User: How does a small helical binder fit a surface that mixes greasy side chains, polar backbone groups and charges of both signs? That is the problem on bacterial ribosome-binding factor A, and the starting design is a 72-residue minibinder with two helices.

Target: MCESTALLHYMQAAGSMMRQFKRSQRLGGQILRDISLLLERDLADVAPGMLTFTHVKLTNDLQHAKIYYSFLGTQENRRLVEEYLAREKWRIRSRIGKQLRVRNIPEIEFKFDPSIEEGLRIEQLLNEINSENTQE

Starting binder: GITEEKVREALRHIARKFRQIVEEMREYLEEYVRQGLLSEEEAREMVREVADYFARQHRRAERYLRRLLREQ

The two are predicted to dock like this:
Amino acid sequence: MCESTALLHYMQAAGSMMRQFKRSQRLGGQILRDISLLLERDLADVAPGMLTFTHVKLTNDLQHAKIYYSFLGTQENRRLVEEYLAREKWRIRSRIGKQLRVRNIPEIEFKFDPSIEEGLRIEQLLNEINSENTQE
Amino acid sequence: GITEEKVREALRHIARKFRQIVEEMREYLEEYVRQGLLSEEEAREMVREVADYFARQHRRAERYLRRLLREQ
Repeated sequence: MCESTALLHYMQAAGSMMRQFKRSQRLGGQILRDISLLLERDLADVAPGMLTFTHVKLTNDLQHAKIYYSFLGTQENRRLVEEYLAREKWRIRSRIGKQLRVRNIPEIEFKFDPSIEEGLRIEQLLNEINSENTQE
Repeated sequence: GITEEKVREALRHIARKFRQIVEEMREYLEEYVRQGLLSEEEAREMVREVADYFARQHRRAERYLRRLLREQ
């Protein structure tokens, strides 16, 4: 038995396990990238503004994903985007699952992330202009 | 109203927040690397991919805000 042959089998088995772990552990980052690209065109038709997915948090068992987003635009347009996300949730999950090529696709939940807007007066000003135009 | 100075301030603020998010992601992925669940090379690639996305989003934010400035 050649020592090189045994080492090759060991390295192939370790490589396969590492590729599985790497694929599993990239899930949050890959979900962030894929959902952003998938929805970019679709959201252009929903409402003016800019939706940005900011991060994804997975549960320890990797079966649930919280997908955080922020929105630059009016409150009314944010509401339209949130309605779209809620309506299309199952379809979005299915599309993400095809990109991930995993057997167990995480259940997804969209969560608003206010951190981009905090300390920024532009979003507040946009909302005030829209409200003043309506009231005046 | 919206001014050029307010647009620049907003864009600097957005850039700071995007950098913070990328740094937080890097910290989470470094923990996975320490646990042997992810290689350093793949962690760096994922961070770069997200940073590139945020760079595109920052340019989109600029186009949006400058459109509002023109249209007022």

Reply: It has to cover nonpolar surface while giving buried polar groups a partner in place of water. This site spans strands, loops and helices, each offering different chemistry. All structures and binding effects here are computed predictions, plausible guesses rather than measurements. Each variant is compared with the parent sequence, meaning the best design so far.

User: What does Y53L do in the binder's second helix?

Reply: Predicted affinity is about unchanged. The tyrosine lies against target S36 and T52 and hydrogen-bonds to the backbone of target F53. Leucine cannot make that bond and rests on target L32 and S36. New contacts elsewhere, with target M18 and F21, may compensate. The parent keeps Y53.

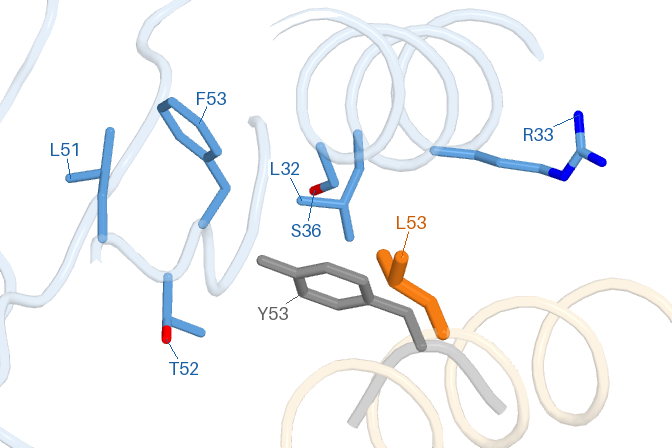
Y53L near target L32, S36, T52 and F53, with the old side chain gray, the new one orange and target residues blue. Here and below, any dashes link polar atoms that lie close in one sampled model; the text follows the consensus of the predictions, so the two can differ.

User: And M46Y, earlier in that helix?

Reply: It makes no appreciable difference to predicted binding. Methionine touches target G29, whereas the bulkier tyrosine reaches target Q30 and R33. This looks like an even trade, and M46 stays.

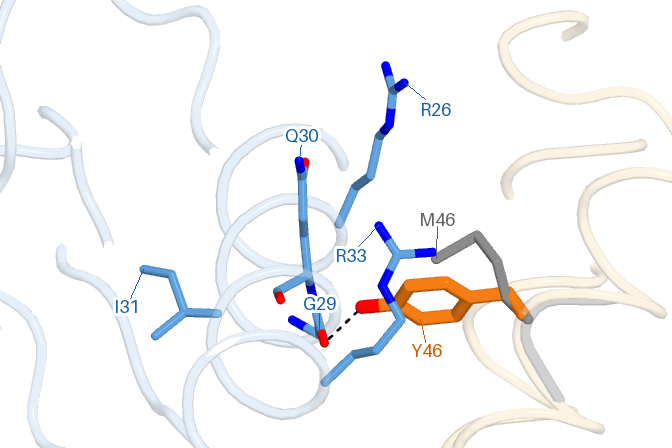
M46Y near target G29, Q30 and R33, with the old binder overlaid on the new pose.

User: What about H13Y in the first helix?

Reply: Predicted affinity holds level. Histidine hydrogen-bonds to the target backbone at I116 and E118. With tyrosine the pose shifts, and the ring lies against target I116 and G119 while bonding to the backbone of S115. This loop seems to accommodate either polar ring. H13 is retained.

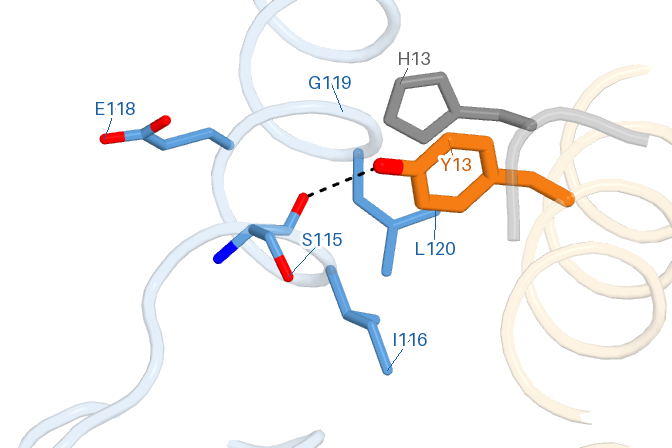
H13Y beside target S115, I116, E118, G119 and L120.

User: How does Y53R fare?

Reply: It is predicted to impair binding and is dropped. The variant cannot be placed reliably on the target, so the arginine's contacts are unknown. A flexible, charged chain may be a poor substitute for the ring beside target S36 and T52, where uncharged leucine is tolerated in this parent.

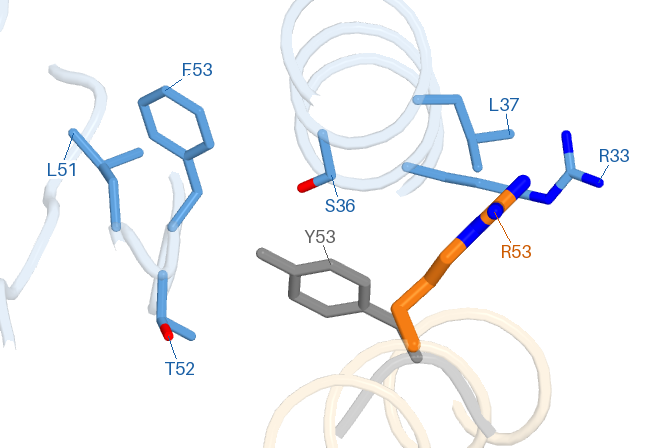
Y53R overlaid on the earlier design's pose, near target R33, S36, T52 and F53.

User: What happens with I21L in the first helix?

Reply: Modelled binding stays much the same. Both isomers touch T54 on a target strand, so moving the side chain's branch point appears to matter little in this parent. Isoleucine remains.

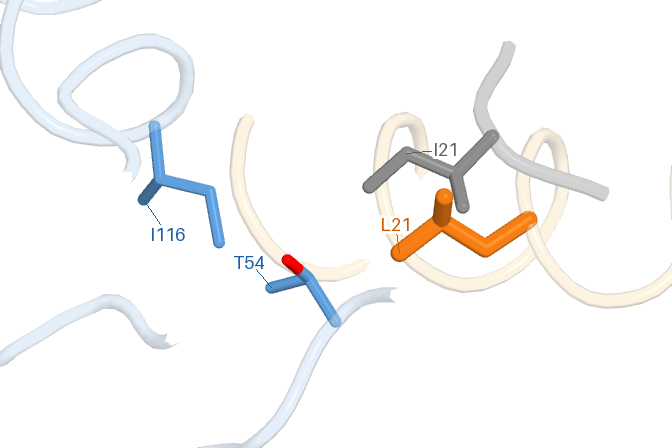
I21L with target T54 and I116.

User: And Y64I, late in the second helix?

Reply: Predicted affinity falls, so Y64 stays. Tyrosine covers target G49, L72 and G73. Glycines leave backbone exposed for a flat ring to lie on, and a shorter, branched isoleucine probably cannot span that patch. This is an inference, since the variant has no dependable bound structure.

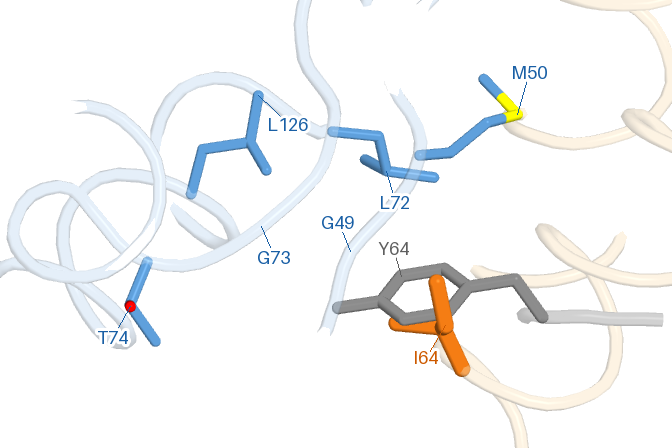
Y64I near target G49, M50, L72 and G73.

User: What does G36I do in the binder's connecting loop?

Reply: It is predicted to be neutral. Neither residue keeps in contact with the target. Elsewhere, binder E9 gains a salt bridge to target R121 while binder H13 loses its bond to target E118, with no evident net benefit. Glycine is kept.

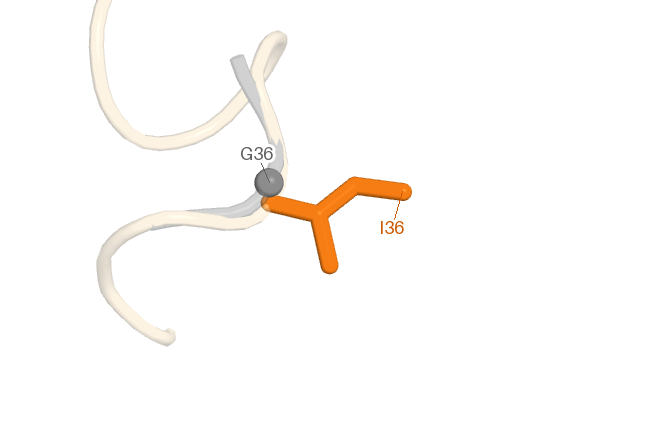
G36I with the old binder overlaid on the new pose and no target residue close enough to draw.

User: How about R60Q in the second helix?

Reply: Computed affinity hardly moves. Arginine forms a salt bridge with target E40 and leans on target M50. Glutamine still touches the methionine and hydrogen-bonds to the glutamate, suggesting that a neutral polar partner suffices. The parent keeps R60.

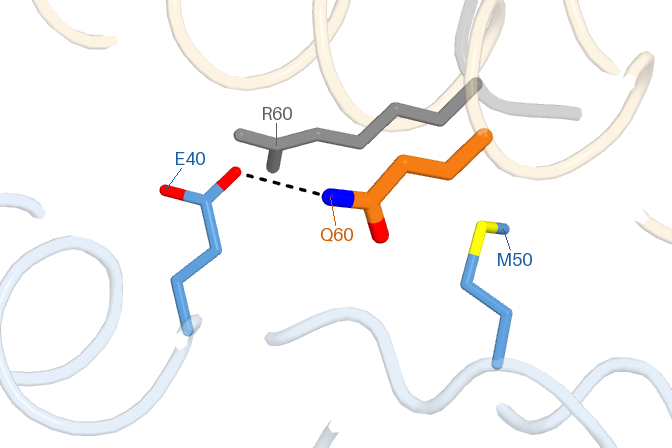
R60Q beside target E40 and M50.

User: What comes of A10W in the first helix?

Reply: Predicted binding is essentially the same. Alanine touches target I122, and tryptophan extends to target L120 and L125 as well. The extra nonpolar contact may be offset by the cost of fitting in so large a ring. A10 stays.

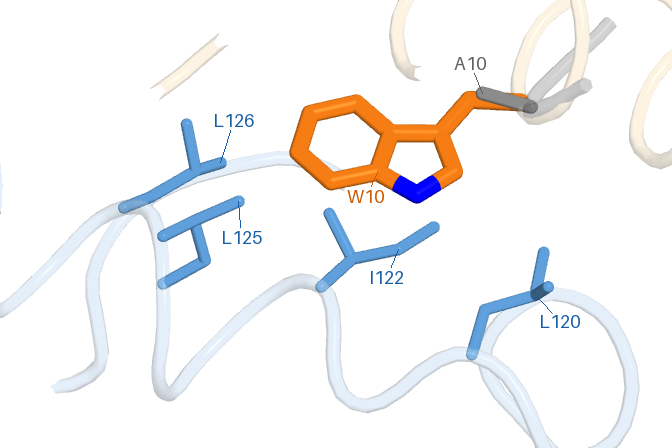
A10W among target L120, I122, L125 and L126.

User: And F18M, further along that helix?

Reply: This mutation is predicted to impair binding and is set aside. Phenylalanine sits against target T52 and I116, bridging a strand and a loop. Flexible methionine may fill that space less well than a rigid ring, though the variant's placement is too uncertain to tell.

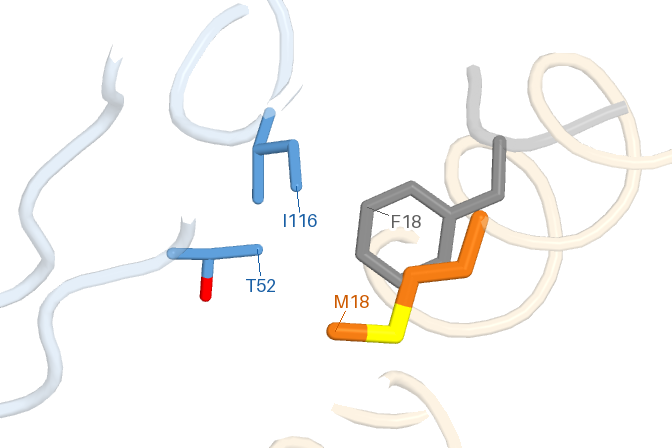
F18M with target T52 and I116.

User: What does K6D do near the start of the first helix?

Reply: Predicted affinity rises. Lysine has no lasting target contact, whereas aspartate forms a salt bridge with target R121. Reversing the charge beside an arginine plausibly turns repulsion into attraction. Binder Y64 also gains contact with target P48, and binder L65 with target I122, although binder H13 loses its bond to target E118. K6D joins the parent sequence.

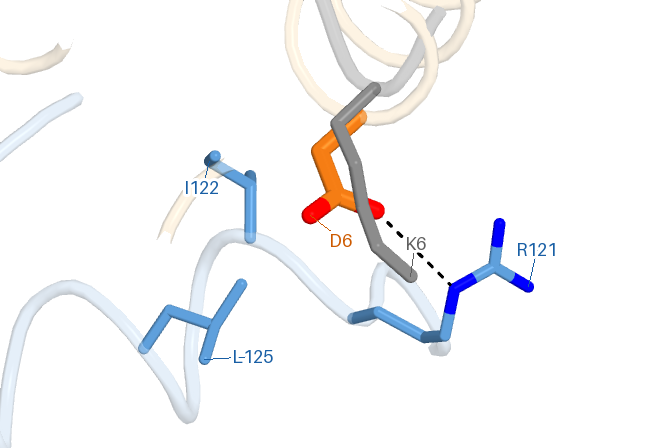
K6D near target R121, I122 and L125.

User: On that parent, what does A10F do?

Reply: Predicted affinity falls sharply. Alanine touches only target I122, while phenylalanine also reaches L72, E117 and L120. Elsewhere, contacts with target K22, G29 and P48 disappear, so the ring may lever the binder away from other partners. Bulk alone is an incomplete explanation, because tryptophan is tolerated in the earlier parent. The mutation is dropped.

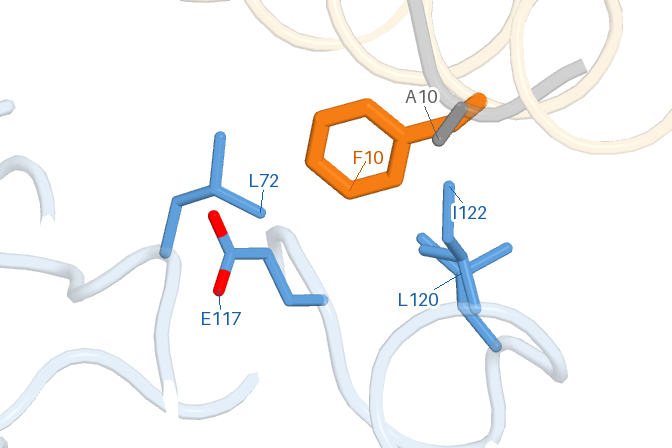
A10F among target L72, E117, L120 and I122.

User: What about Q57N in the second helix?

Reply: It is predicted to impair binding, so Q57 stays. Both amides touch target M50 and T52 and hydrogen-bond to T52 and the L51 backbone, so the local contacts do not explain the loss. The shorter asparagine may keep those bonds by moving the binder, which would fit the rearranged contacts around target F21, K22 and R26.

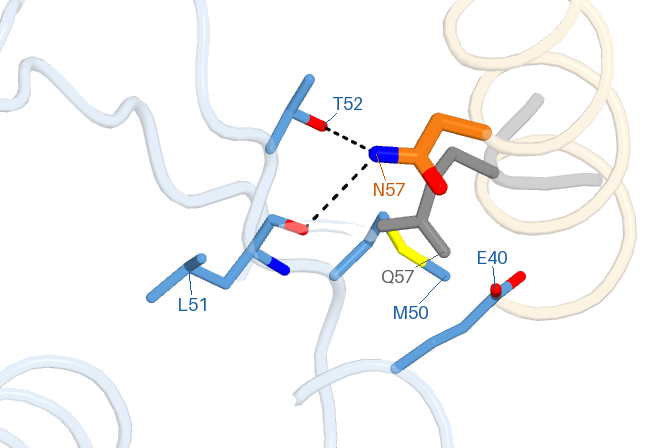
Q57N near target E40, M50, L51 and T52.

User: And A10S?

Reply: Here predicted affinity falls. Serine touches target I122 just as alanine does, but contacts with target G29 and P48 are lost elsewhere. A hydroxyl beside a nonpolar side chain probably pays a price for shedding water. Alanine is retained.

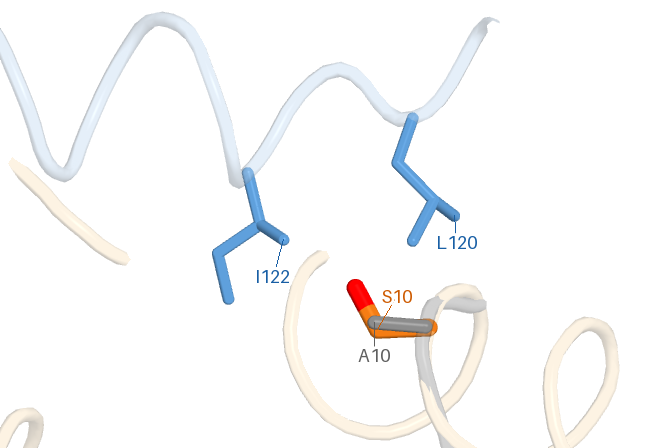
A10S beside target L120 and I122.

User: How does V50L in the second helix turn out?

Reply: It is predicted to improve binding. Valine touches target R33, whereas the longer leucine reaches target L32, a better chemical match. Leucine also generally favors helices more than valine does. Elsewhere, binder H13 and K17 gain contacts with target S115, while binder Y53 loses its bond to the target F53 backbone, so the benefit may not be purely local. The parent becomes K6D+V50L.

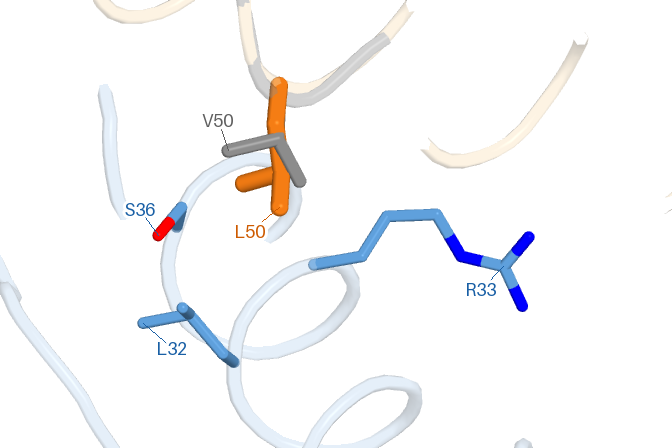
V50L near target L32, R33 and S36.

User: What about R67T, toward the binder's C terminus?

Reply: Predicted affinity is about the same. Arginine only grazes target P48, and threonine makes no persistent contact, so this position probably contributes little. R67 stays.

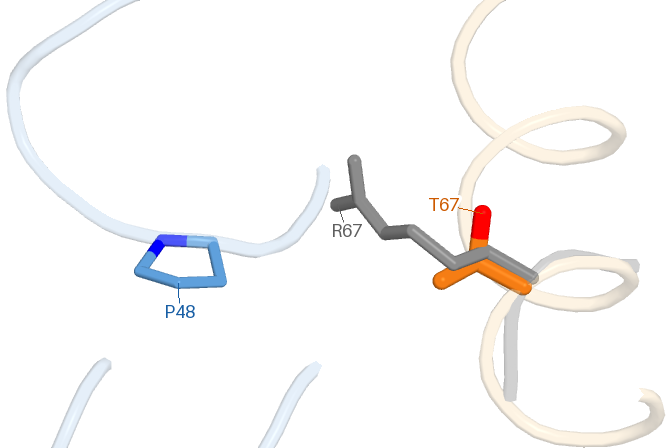
R67T with target P48.

User: What does Y53L do in the current parent?

Reply: It is predicted to impair binding severely and is not kept. Here tyrosine lies against target S36 and E40 and hydrogen-bonds to target T52, while leucine retains only S36. Binder F18 also loses target M50, and binder Y32 loses its bond to the target K22 backbone. A mutation that is neutral in the starting design is costly with K6D+V50L. Perhaps binder L50 now occupies the spot on target L32 that L53 could otherwise use.

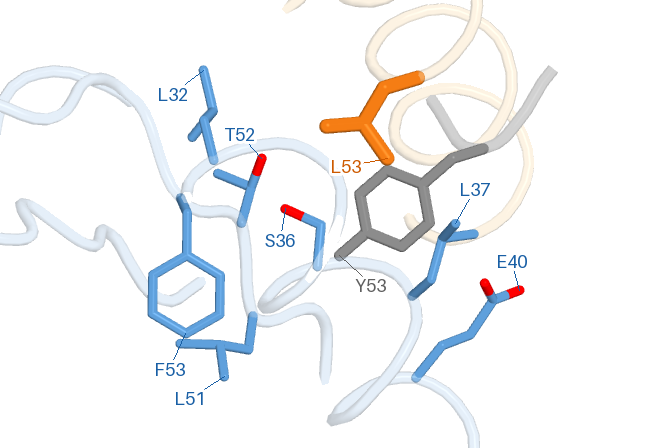
Y53L near target L32, S36, E40 and T52.

User: And I21L in this parent?

Reply: Predicted affinity falls, so I21 stays. Either residue still touches target T54, leaving no clear local explanation. Binder E9 loses target L120 and binder H13 loses its side-chain packing against target I116, despite gains elsewhere at target T52. This parent may be more sensitive to side-chain shape than the starting design is.

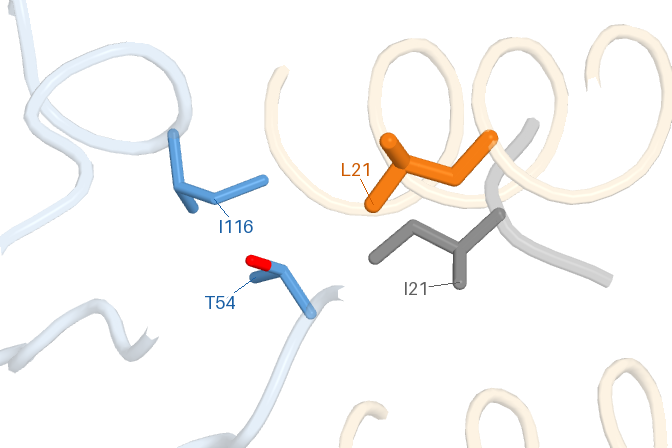
I21L beside target T54 and I116.

User: What does M25K do in the first helix?

Reply: Predicted affinity rises substantially. Methionine rests against target G29, whereas lysine hydrogen-bonds to target Q25. Lysine keeps a long hydrocarbon stem but adds a charged tip that can donate to the glutamine. The pose also shifts: binder H13 regains the target E118 backbone, binder K17 takes over its bond to the target S115 backbone, and binder D6 loses contact with target R121. The gain may therefore reflect the whole repositioning as well as the new bond. M25K is carried forward.

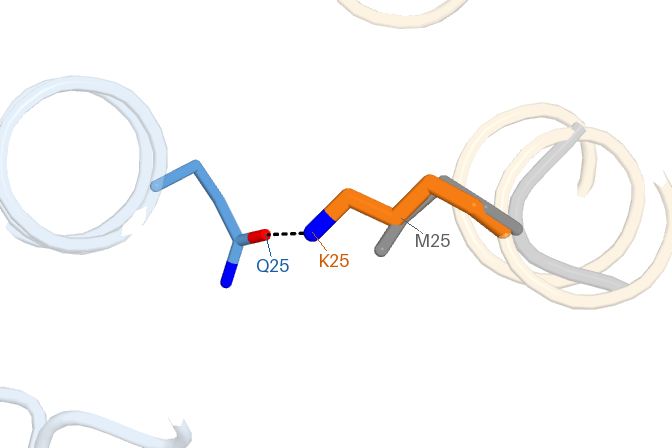
M25K with target Q25, the old binder overlaid on the new pose.

User: Which design is best overall?

Reply: K6D+V50L+M25K, which is predicted to bind far better than the starting design and has a confidently modelled interface.

Its sequence is: GITEEDVREALRHIARKFRQIVEEKREYLEEYVRQGLLSEEEAREMVRELADYFARQHRRAERYLRRLLREQ

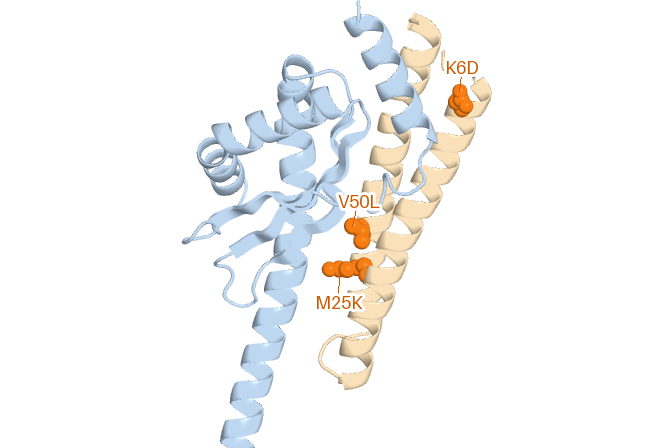
The whole final complex, with the target pale blue, the binder pale orange and the side chains of K6D+V50L+M25K as orange spheres.

User: So what does this target want from a binder?

Reply: The predictions favor aromatic and aliphatic side chains across the target's strands and adjoining surface. Binder F18 covers target T52 and I116, binder I21 meets target T54, and binder Y64 lies over target G49, M50 and L72. Binder Y53 combines ring packing with a hydrogen bond to the target F53 backbone. Nearby, glutamine is preferred to asparagine at binder position 57, while position 60 accepts arginine or glutamine opposite target E40.

On one flank, the models favor hydrogen-bonding side chains at binder positions 13 and 17 for the target loop around S115 to E118, and alanine suffices at position 10 against target I122. On the other, binder K25 bonds to target Q25, and binder E42, E45 and E49 pair with target K22, R26 and R33, although no variant tests those acids. Aspartate at binder position 6 and leucine at 50 are also favored, but their initial contacts do not persist in the final pose, where D6 lies against target L125.

The predictions argue against methionine at binder position 18, isoleucine at 64, arginine at 53, and serine or phenylalanine at 10. They also disfavor leucine at 21 or 53 once K6D+V50L is present, so a mutation tolerated in one parent needs checking again in the next.